Side-chain substitutions in a minibinder directed at MraZ

The starting design is a 65-residue minibinder that lays two helices against the transcriptional regulator MraZ from Calditrichota. All structures and binding effects described here are model predictions, and none is an experimental finding.

Target sequence: MVLQDFAGEFTCQLDNKNRVSIPSGIRKMFLPEAQNTIVFVPGFEMKNVYAYPLNEWQKLTKKLRALNPLDDDAREFVRQFVGVAHYATMDGQGRVMIPDRILSMAGINKEDREMLLIGTLEKFEIWNPKVYEEHRSGKSLTELARLMQQKSSIFDNSE

Starting design: DEDEEEERREEMLWRARWMILSAALYLILELDDDDSNGGELASAIVKMALKMVKAAEEEIEKELQ

On the binder's first helix, Trp18 lies among target Val41, Pro42, Phe44, Met46, Phe81 and Val84, and hydrogen-bonds to the backbone of Pro42 and Gly43. Further along, binder Leu21 and Leu25 meet a nonpolar surface that includes target Leu60, Leu64, Phe77 and Phe81. The loop that follows engages target Lys63, and the second helix returns across target Asp73, Glu76 and Phe77. Each variant is made from the best design so far, the incumbent, and compared with it. Substituted residues always belong to the binder.

A variant with tryptophan in place of Leu29 and tyrosine in place of Leu50 is predicted to be strongly affinity-reducing. The first leucine rests on target Leu60 and the second on target Asp73 and Glu76, but the variant has no reliable docked position. The aromatic rings may be too bulky, although either could be responsible.

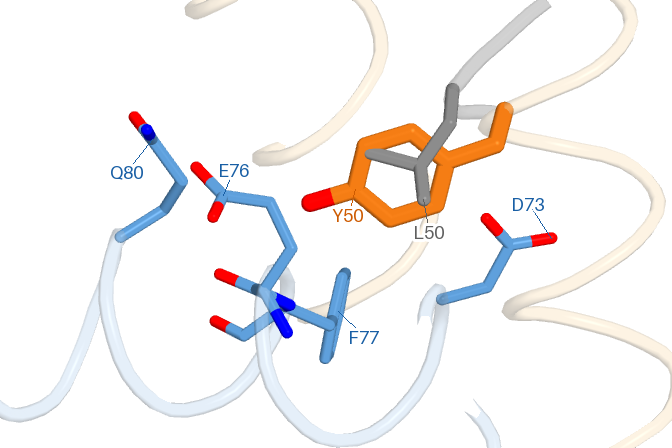
Tyrosine in place of Leu50 beside target Asp73, Glu76, Phe77 and Gln80, with the old side chain gray, the new one orange and target residues blue. The close-ups each come from a single predicted structure, whose polar contacts are dashed; a bond that most other predictions lack is treated as absent in the text.

Methionine in place of Leu21 is computed to destabilize binding. Both side chains lie against target Phe77 and Gln80, so the contacts offer no explanation. Branched leucine may simply fit this spot more snugly.

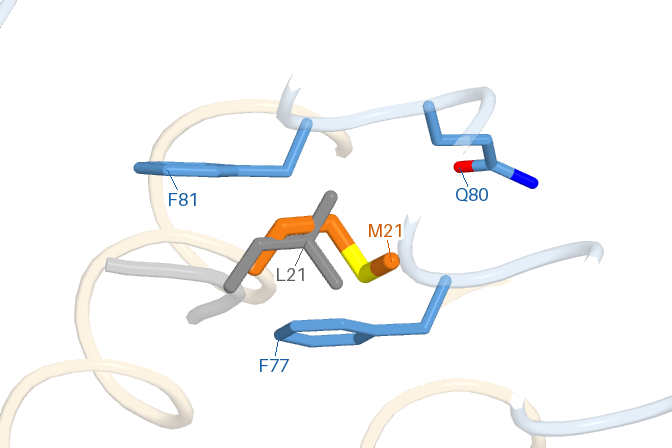
Methionine in place of Leu21, with target Phe77, Gln80 and Phe81.

With tyrosine in place of Leu25, the binder's modelled hold on the target loosens. Tyrosine keeps the contacts with target Leu60, Leu64 and Phe81 and adds a hydrogen bond to the Leu60 backbone, while binder Lys47 gains a salt bridge to target Asp71. These gains apparently fail to repay the cost of putting a rigid, polar-tipped ring in a nonpolar site.

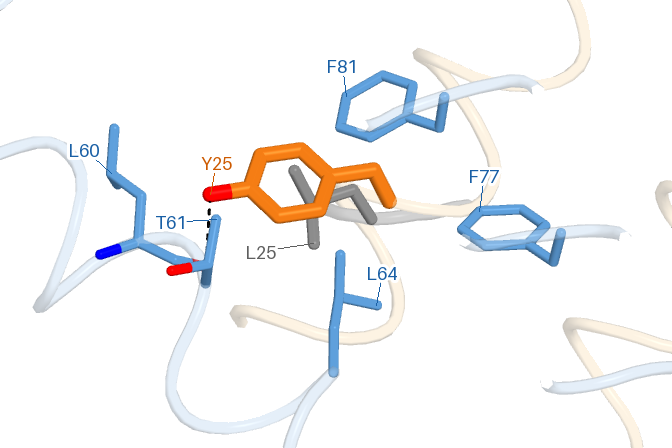
Tyrosine in place of Leu25, with target Leu60, Thr61, Leu64, Phe77 and Phe81.

The model suggests that serine in place of Arg15, together with glycine in place of Leu21, leaves affinity far lower than before. The arginine hydrogen-bonds to the backbone of target Glu45, and the leucine covers target Phe77 and Gln80. Without them the binder cannot be placed with confidence. Glycine removes packing and tends to weaken helices, but its share of the loss is unknown.

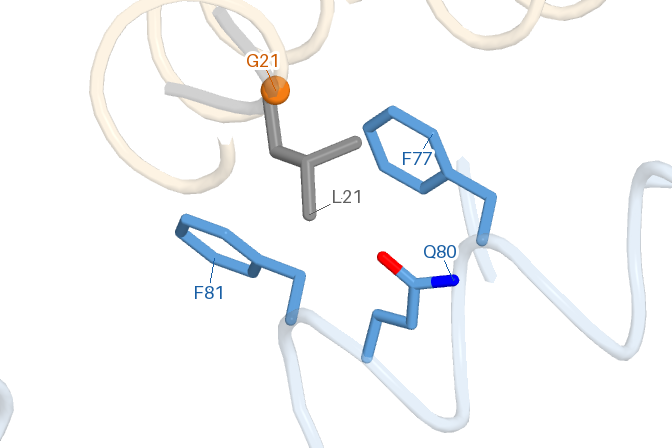
Glycine in place of Leu21, laid onto the earlier design's pose, with target Phe77, Gln80 and Phe81.

Methionine in place of Leu25 is classed by the model as affinity-enhancing, and this variant becomes the incumbent. Its partners are still target Leu60, Leu64 and Phe81. The advantage is therefore presumably one of fit, since a flexible nonpolar chain can adapt to the space between them.

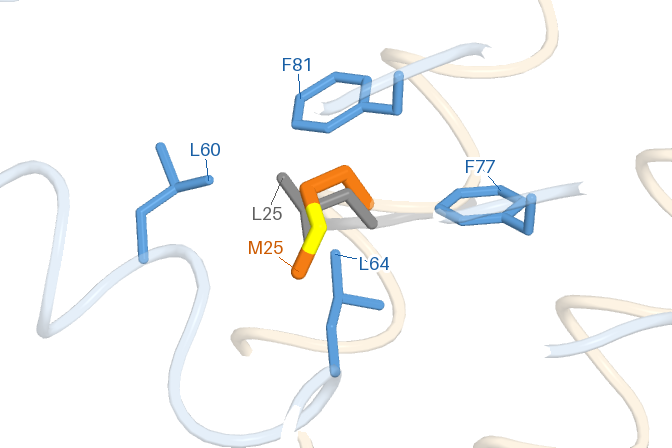
Methionine in place of Leu25, with target Leu60, Leu64, Phe77 and Phe81.

Phenylalanine in place of Met19, combined with serine in place of Lys47, is predicted to be about neutral for binding, and the incumbent stays. Phenylalanine rests on target Phe44 as methionine does, and serine replaces a salt bridge to target Asp73 with a hydrogen bond. Binder Ala23 gains contact with target Phe44 while binder Met25 loses target Leu60, so small effects may cancel.

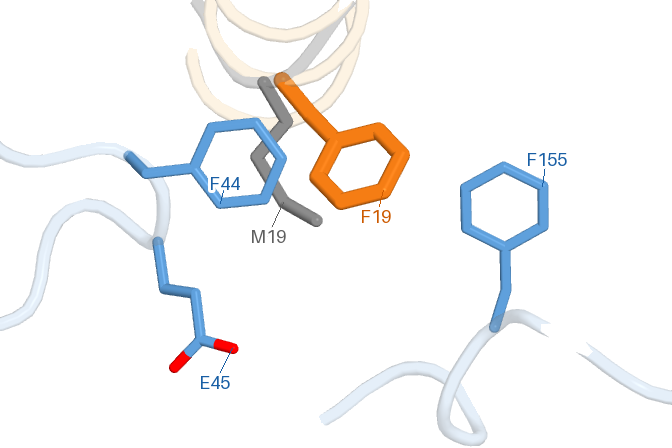
Phenylalanine in place of Met19, with target Phe44, Glu45 and Phe155.

With phenylalanine in place of Met25 and arginine in place of Leu50, the computed hold weakens. The ring retains target Leu60, Leu64 and Phe81. The arginine forms a salt bridge with target Asp73 but gives up the contact that leucine makes with target Phe77 in the incumbent. This pair alone cannot show which substitution is costly.

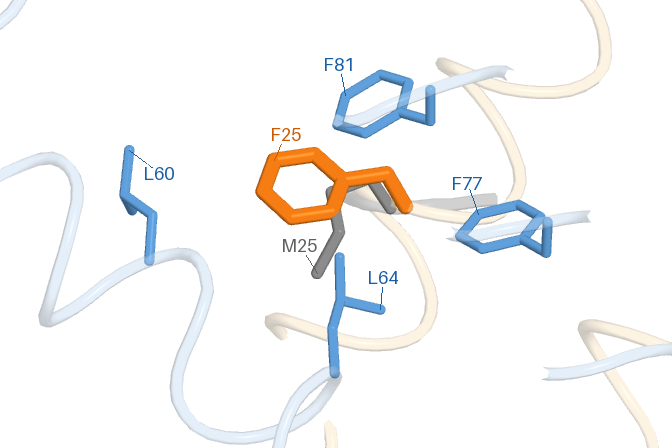
Phenylalanine in place of Met25, with target Leu60, Leu64, Phe77 and Phe81.

Asparagine in place of Ala42 and methionine in place of Val46 leave predicted affinity much lower. Position 42 only grazes the target in either form. Methionine keeps target Phe77 but trades Asp73 for Leu67 and Ala74, and the salt bridge from binder Asp33 to target Lys63 disappears. The larger side chains may shift the second helix and its adjoining loop.

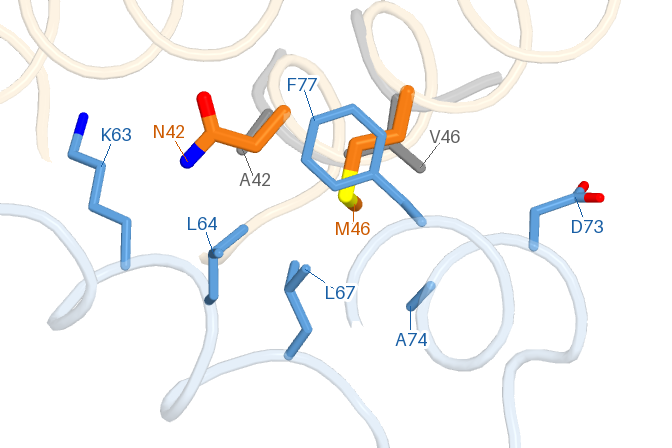
Methionine in place of Val46 and asparagine in place of Ala42, with target Lys63, Leu64, Leu67, Asp73, Ala74 and Phe77.

The combination of leucine in place of Trp18 and lysine in place of Ala49 is modelled as strongly affinity-reducing. Leucine still touches target Pro42, Met46 and Val84, but it loses Val41 and Phe81 and lacks the ring NH with which tryptophan can bond to the target backbone. Lysine abandons alanine's contact with target Phe77. Losing the tryptophan is the likelier cause, though it is not tested alone.

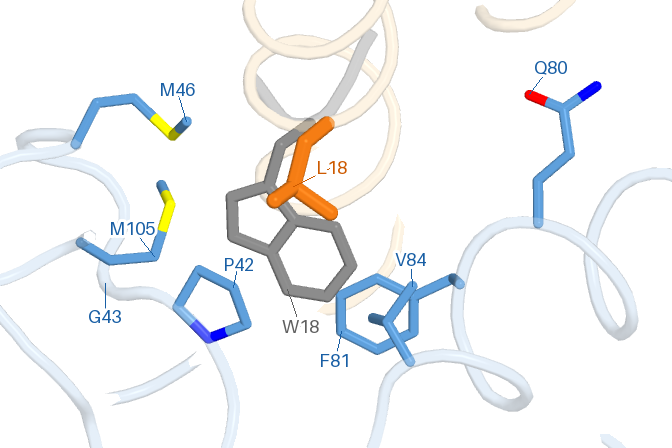
Leucine in place of Trp18, with target Pro42, Gly43, Met46, Gln80, Phe81, Val84 and Met105.

Leucine in place of Ala42 with asparagine in place of Leu50 is computed to be roughly neutral for binding and is not carried forward. The new leucine reaches target Ala66 and Leu67, while asparagine exchanges packing on target Asp73, Glu76 and Phe77 for hydrogen bonds to Asp73. Binder Arg17 gains a hydrogen bond to target Gln80, and binder Arg15 loses its bond to target Glu45. Gains and losses plausibly balance.

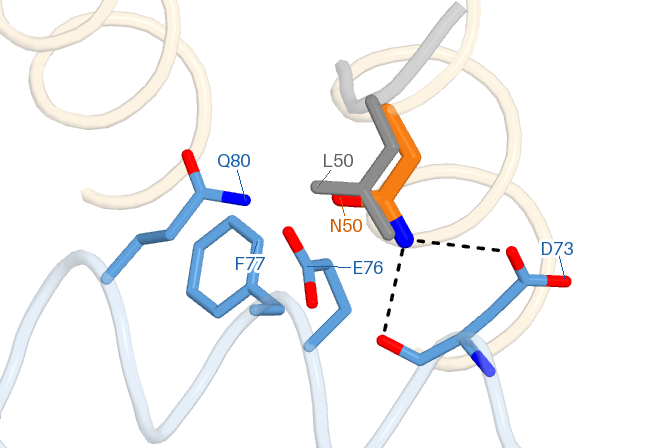
Asparagine in place of Leu50, with target Asp73, Glu76, Phe77 and Gln80.

With tyrosine in place of both Arg15 and Ile28, the predicted hold loosens sharply. In the incumbent these residues bond to the backbone of target Glu45 and lean on target Lys63, respectively. The variant yields no dependable arrangement on the target, so neither ring can be singled out.

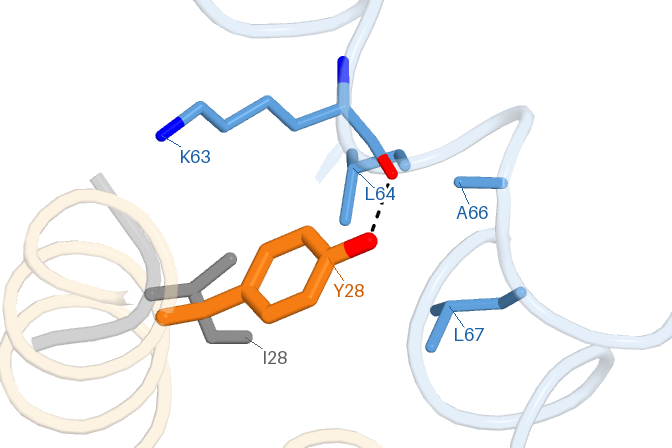
Tyrosine in place of Ile28, with target Lys63, Leu64, Ala66 and Leu67.

The model suggests that isoleucine in place of Val46 leaves affinity about where it was, so valine stays. Isoleucine keeps target Asp73 and Phe77 and also reaches Leu67. There seems to be room for the extra carbon, but little reward for it.

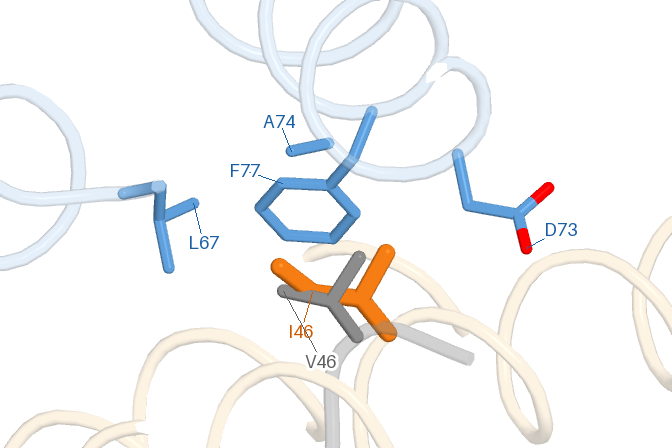
Isoleucine in place of Val46, with target Leu67, Asp73, Ala74 and Phe77.

Arginine in place of Leu50, this time alone, is predicted to be affinity-reducing. It again gains a salt bridge to target Asp73 and loses target Phe77. An exposed ion pair competes with water and may be a poor return for leucine's packing. Arginine could thus account for the earlier loss alongside binder Phe25, whose own effect remains uncertain.

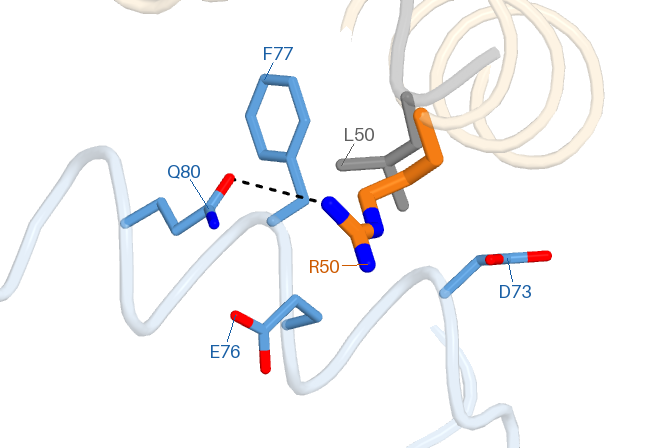
Arginine in place of Leu50, with target Asp73, Glu76, Phe77 and Gln80.

Glutamine in place of Gly39, together with leucine in place of Ser43, is computed to stabilize binding, and both pass into the new incumbent. Glutamine reaches target Ala66, where glycine has no lasting contact. Leucine packs against target Asp71 where serine hydrogen-bonds to it. Broader coverage and a greater tendency to form helix may both help, but the credit cannot be divided.

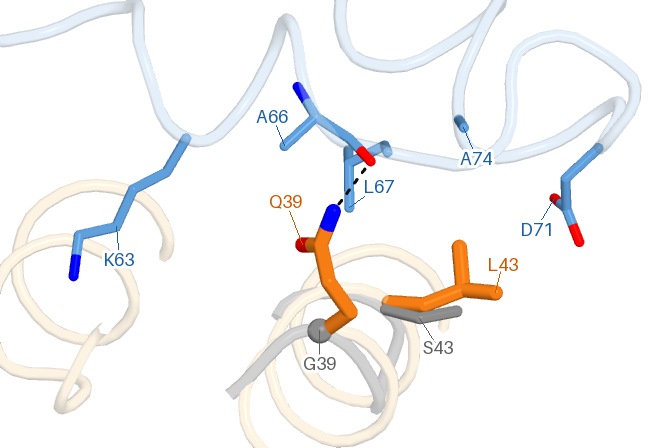
Leucine in place of Ser43 and glutamine in place of Gly39, with target Lys63, Ala66, Leu67, Asp71 and Ala74.

With leucine in place of Ala24 and methionine in place of Leu50, the modelled hold slackens. Alanine touches target Phe77, yet the larger leucine makes no consistent contact. Methionine keeps target Asp73 and Glu76 and adds Phe77, while binder Met19 loses target Phe44. Extra bulk may disturb the seating of the helices, though the cause is unresolved.

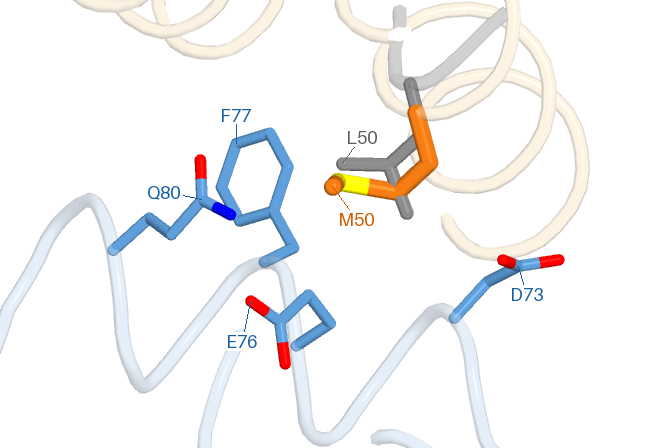
Methionine in place of Leu50, with target Asp73, Glu76, Phe77 and Gln80.

Leucine in place of Arg17 and isoleucine in place of Leu43 leave expected affinity far lower. A glancing contact between the arginine and target Gln80 vanishes, isoleucine adds target Ala74 to its contact with Asp71, and binder Leu21 loses target Phe81. These modest shifts do not explain so large a fall.

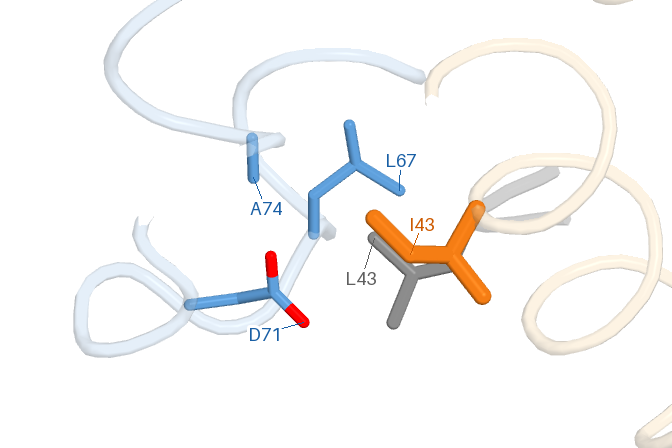
Isoleucine in place of Leu43, with target Leu67, Asp71 and Ala74.

Proline in place of Asp33 with methionine in place of Ala49 is classed by the model as affinity-reducing. Proline touches target Lys63 but cannot supply aspartate's salt bridge, and methionine loses alanine's faint contact with target Phe77. Binder Leu29 gains a backbone hydrogen bond to target Lys63, but binder Met19 and Leu21 lose target Phe44 and Phe81, respectively. Both the missing charge and the altered packing may contribute.

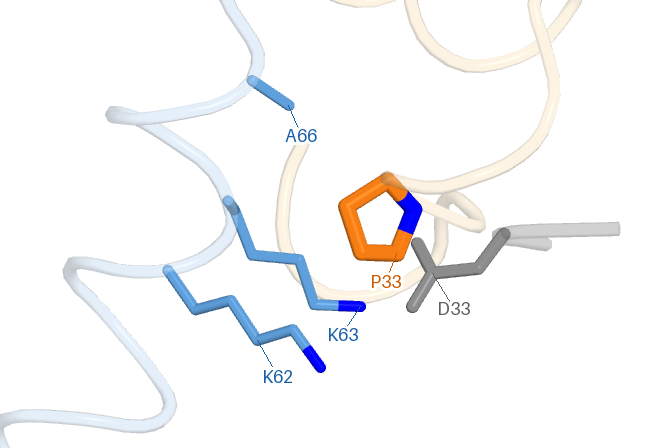
Proline in place of Asp33, with the old binder laid onto the new pose beside target Lys62, Lys63 and Ala66.

Phenylalanine in place of Leu43 is predicted to destabilize binding. The ring keeps target Asp71 and adds Leu67, but binder Lys47 loses its salt bridge to that aspartate. The bulkier side chain may crowd out the neighboring ion pair.

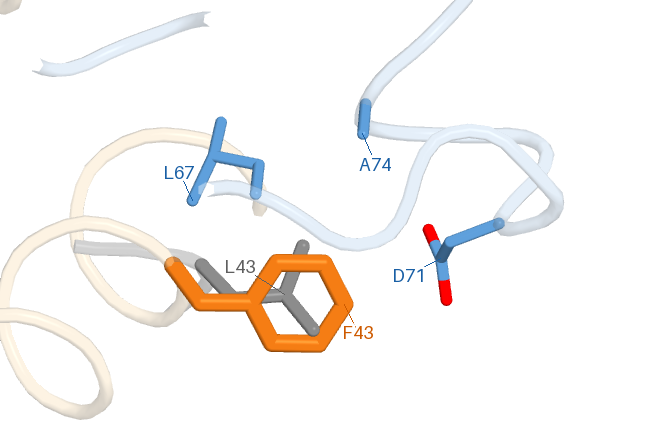
Phenylalanine in place of Leu43, with target Leu67, Asp71 and Ala74.

With alanine in place of Trp14 and phenylalanine in place of binder Leu64, the computed hold tightens, and the variant becomes the incumbent. Alanine keeps target Met46 but loses Val84, and binder position 64 has no persistent target contact in either form. The contacts do not explain the gain, which could reflect less crowding or better packing within the binder.

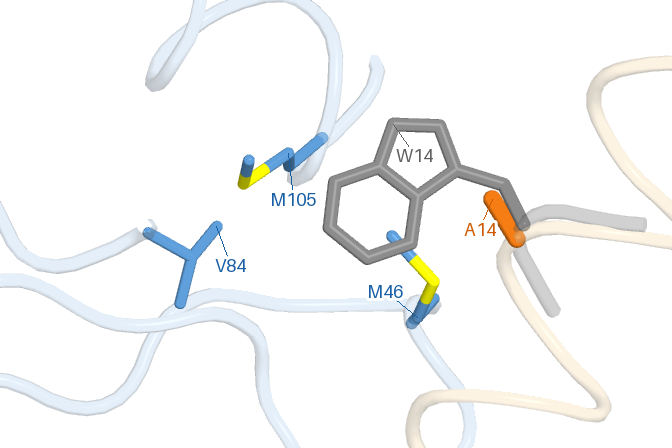
Alanine in place of Trp14, with target Met46, Val84 and Met105.

This incumbent is the best design overall. It carries Ala14, Met25, Gln39, Leu43 and Phe64, has a confidently modelled interface, and is predicted to bind far better than the starting design.

Final design: DEDEEEERREEMLARARWMILSAAMYLILELDDDDSNGQELALAIVKMALKMVKAAEEEIEKEFQ

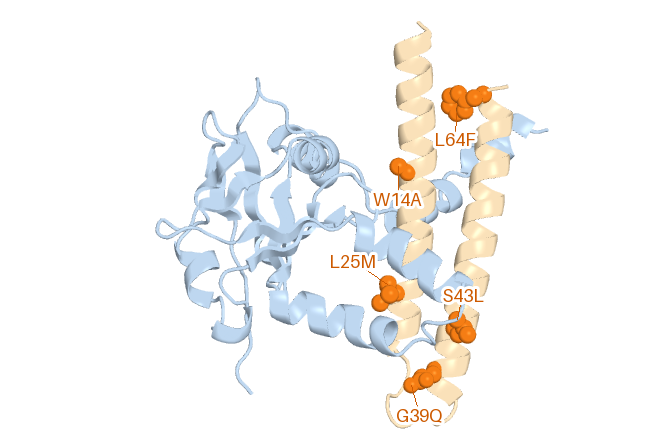
The whole final complex, with the target pale blue, the binder pale orange and the side chains that differ from the start as orange spheres.

The predictions favor a nonpolar center of well-fitted side chains with charged contacts at its edge. Binder Trp18 appears to anchor the first helix, combining broad packing with hydrogen bonds to the backbone of target Pro42 and Gly43. Leucine is preferred at binder position 21, over target Phe77, and flexible methionine at 25, among target Leu60, Leu64 and Phe81. Position 14 needs no large ring. On the second helix, the favored arrangement has leucine at 43 (introduced with glutamine at 39), valine or isoleucine at 46, and leucine at 50. Salt bridges from binder Asp33 to target Lys63, and from binder Lys47 to target Asp71 and Asp73, border this surface.

The predictions argue against methionine at binder position 21, tyrosine at 25, phenylalanine at 43 and arginine at 50. On weaker evidence from paired substitutions, they also discourage replacing binder Arg15 or Trp18, or enlarging Ala24 or Ala49. On this target, an added hydrogen bond or salt bridge is not expected to help reliably when it comes at the expense of a nonpolar side chain that already fits.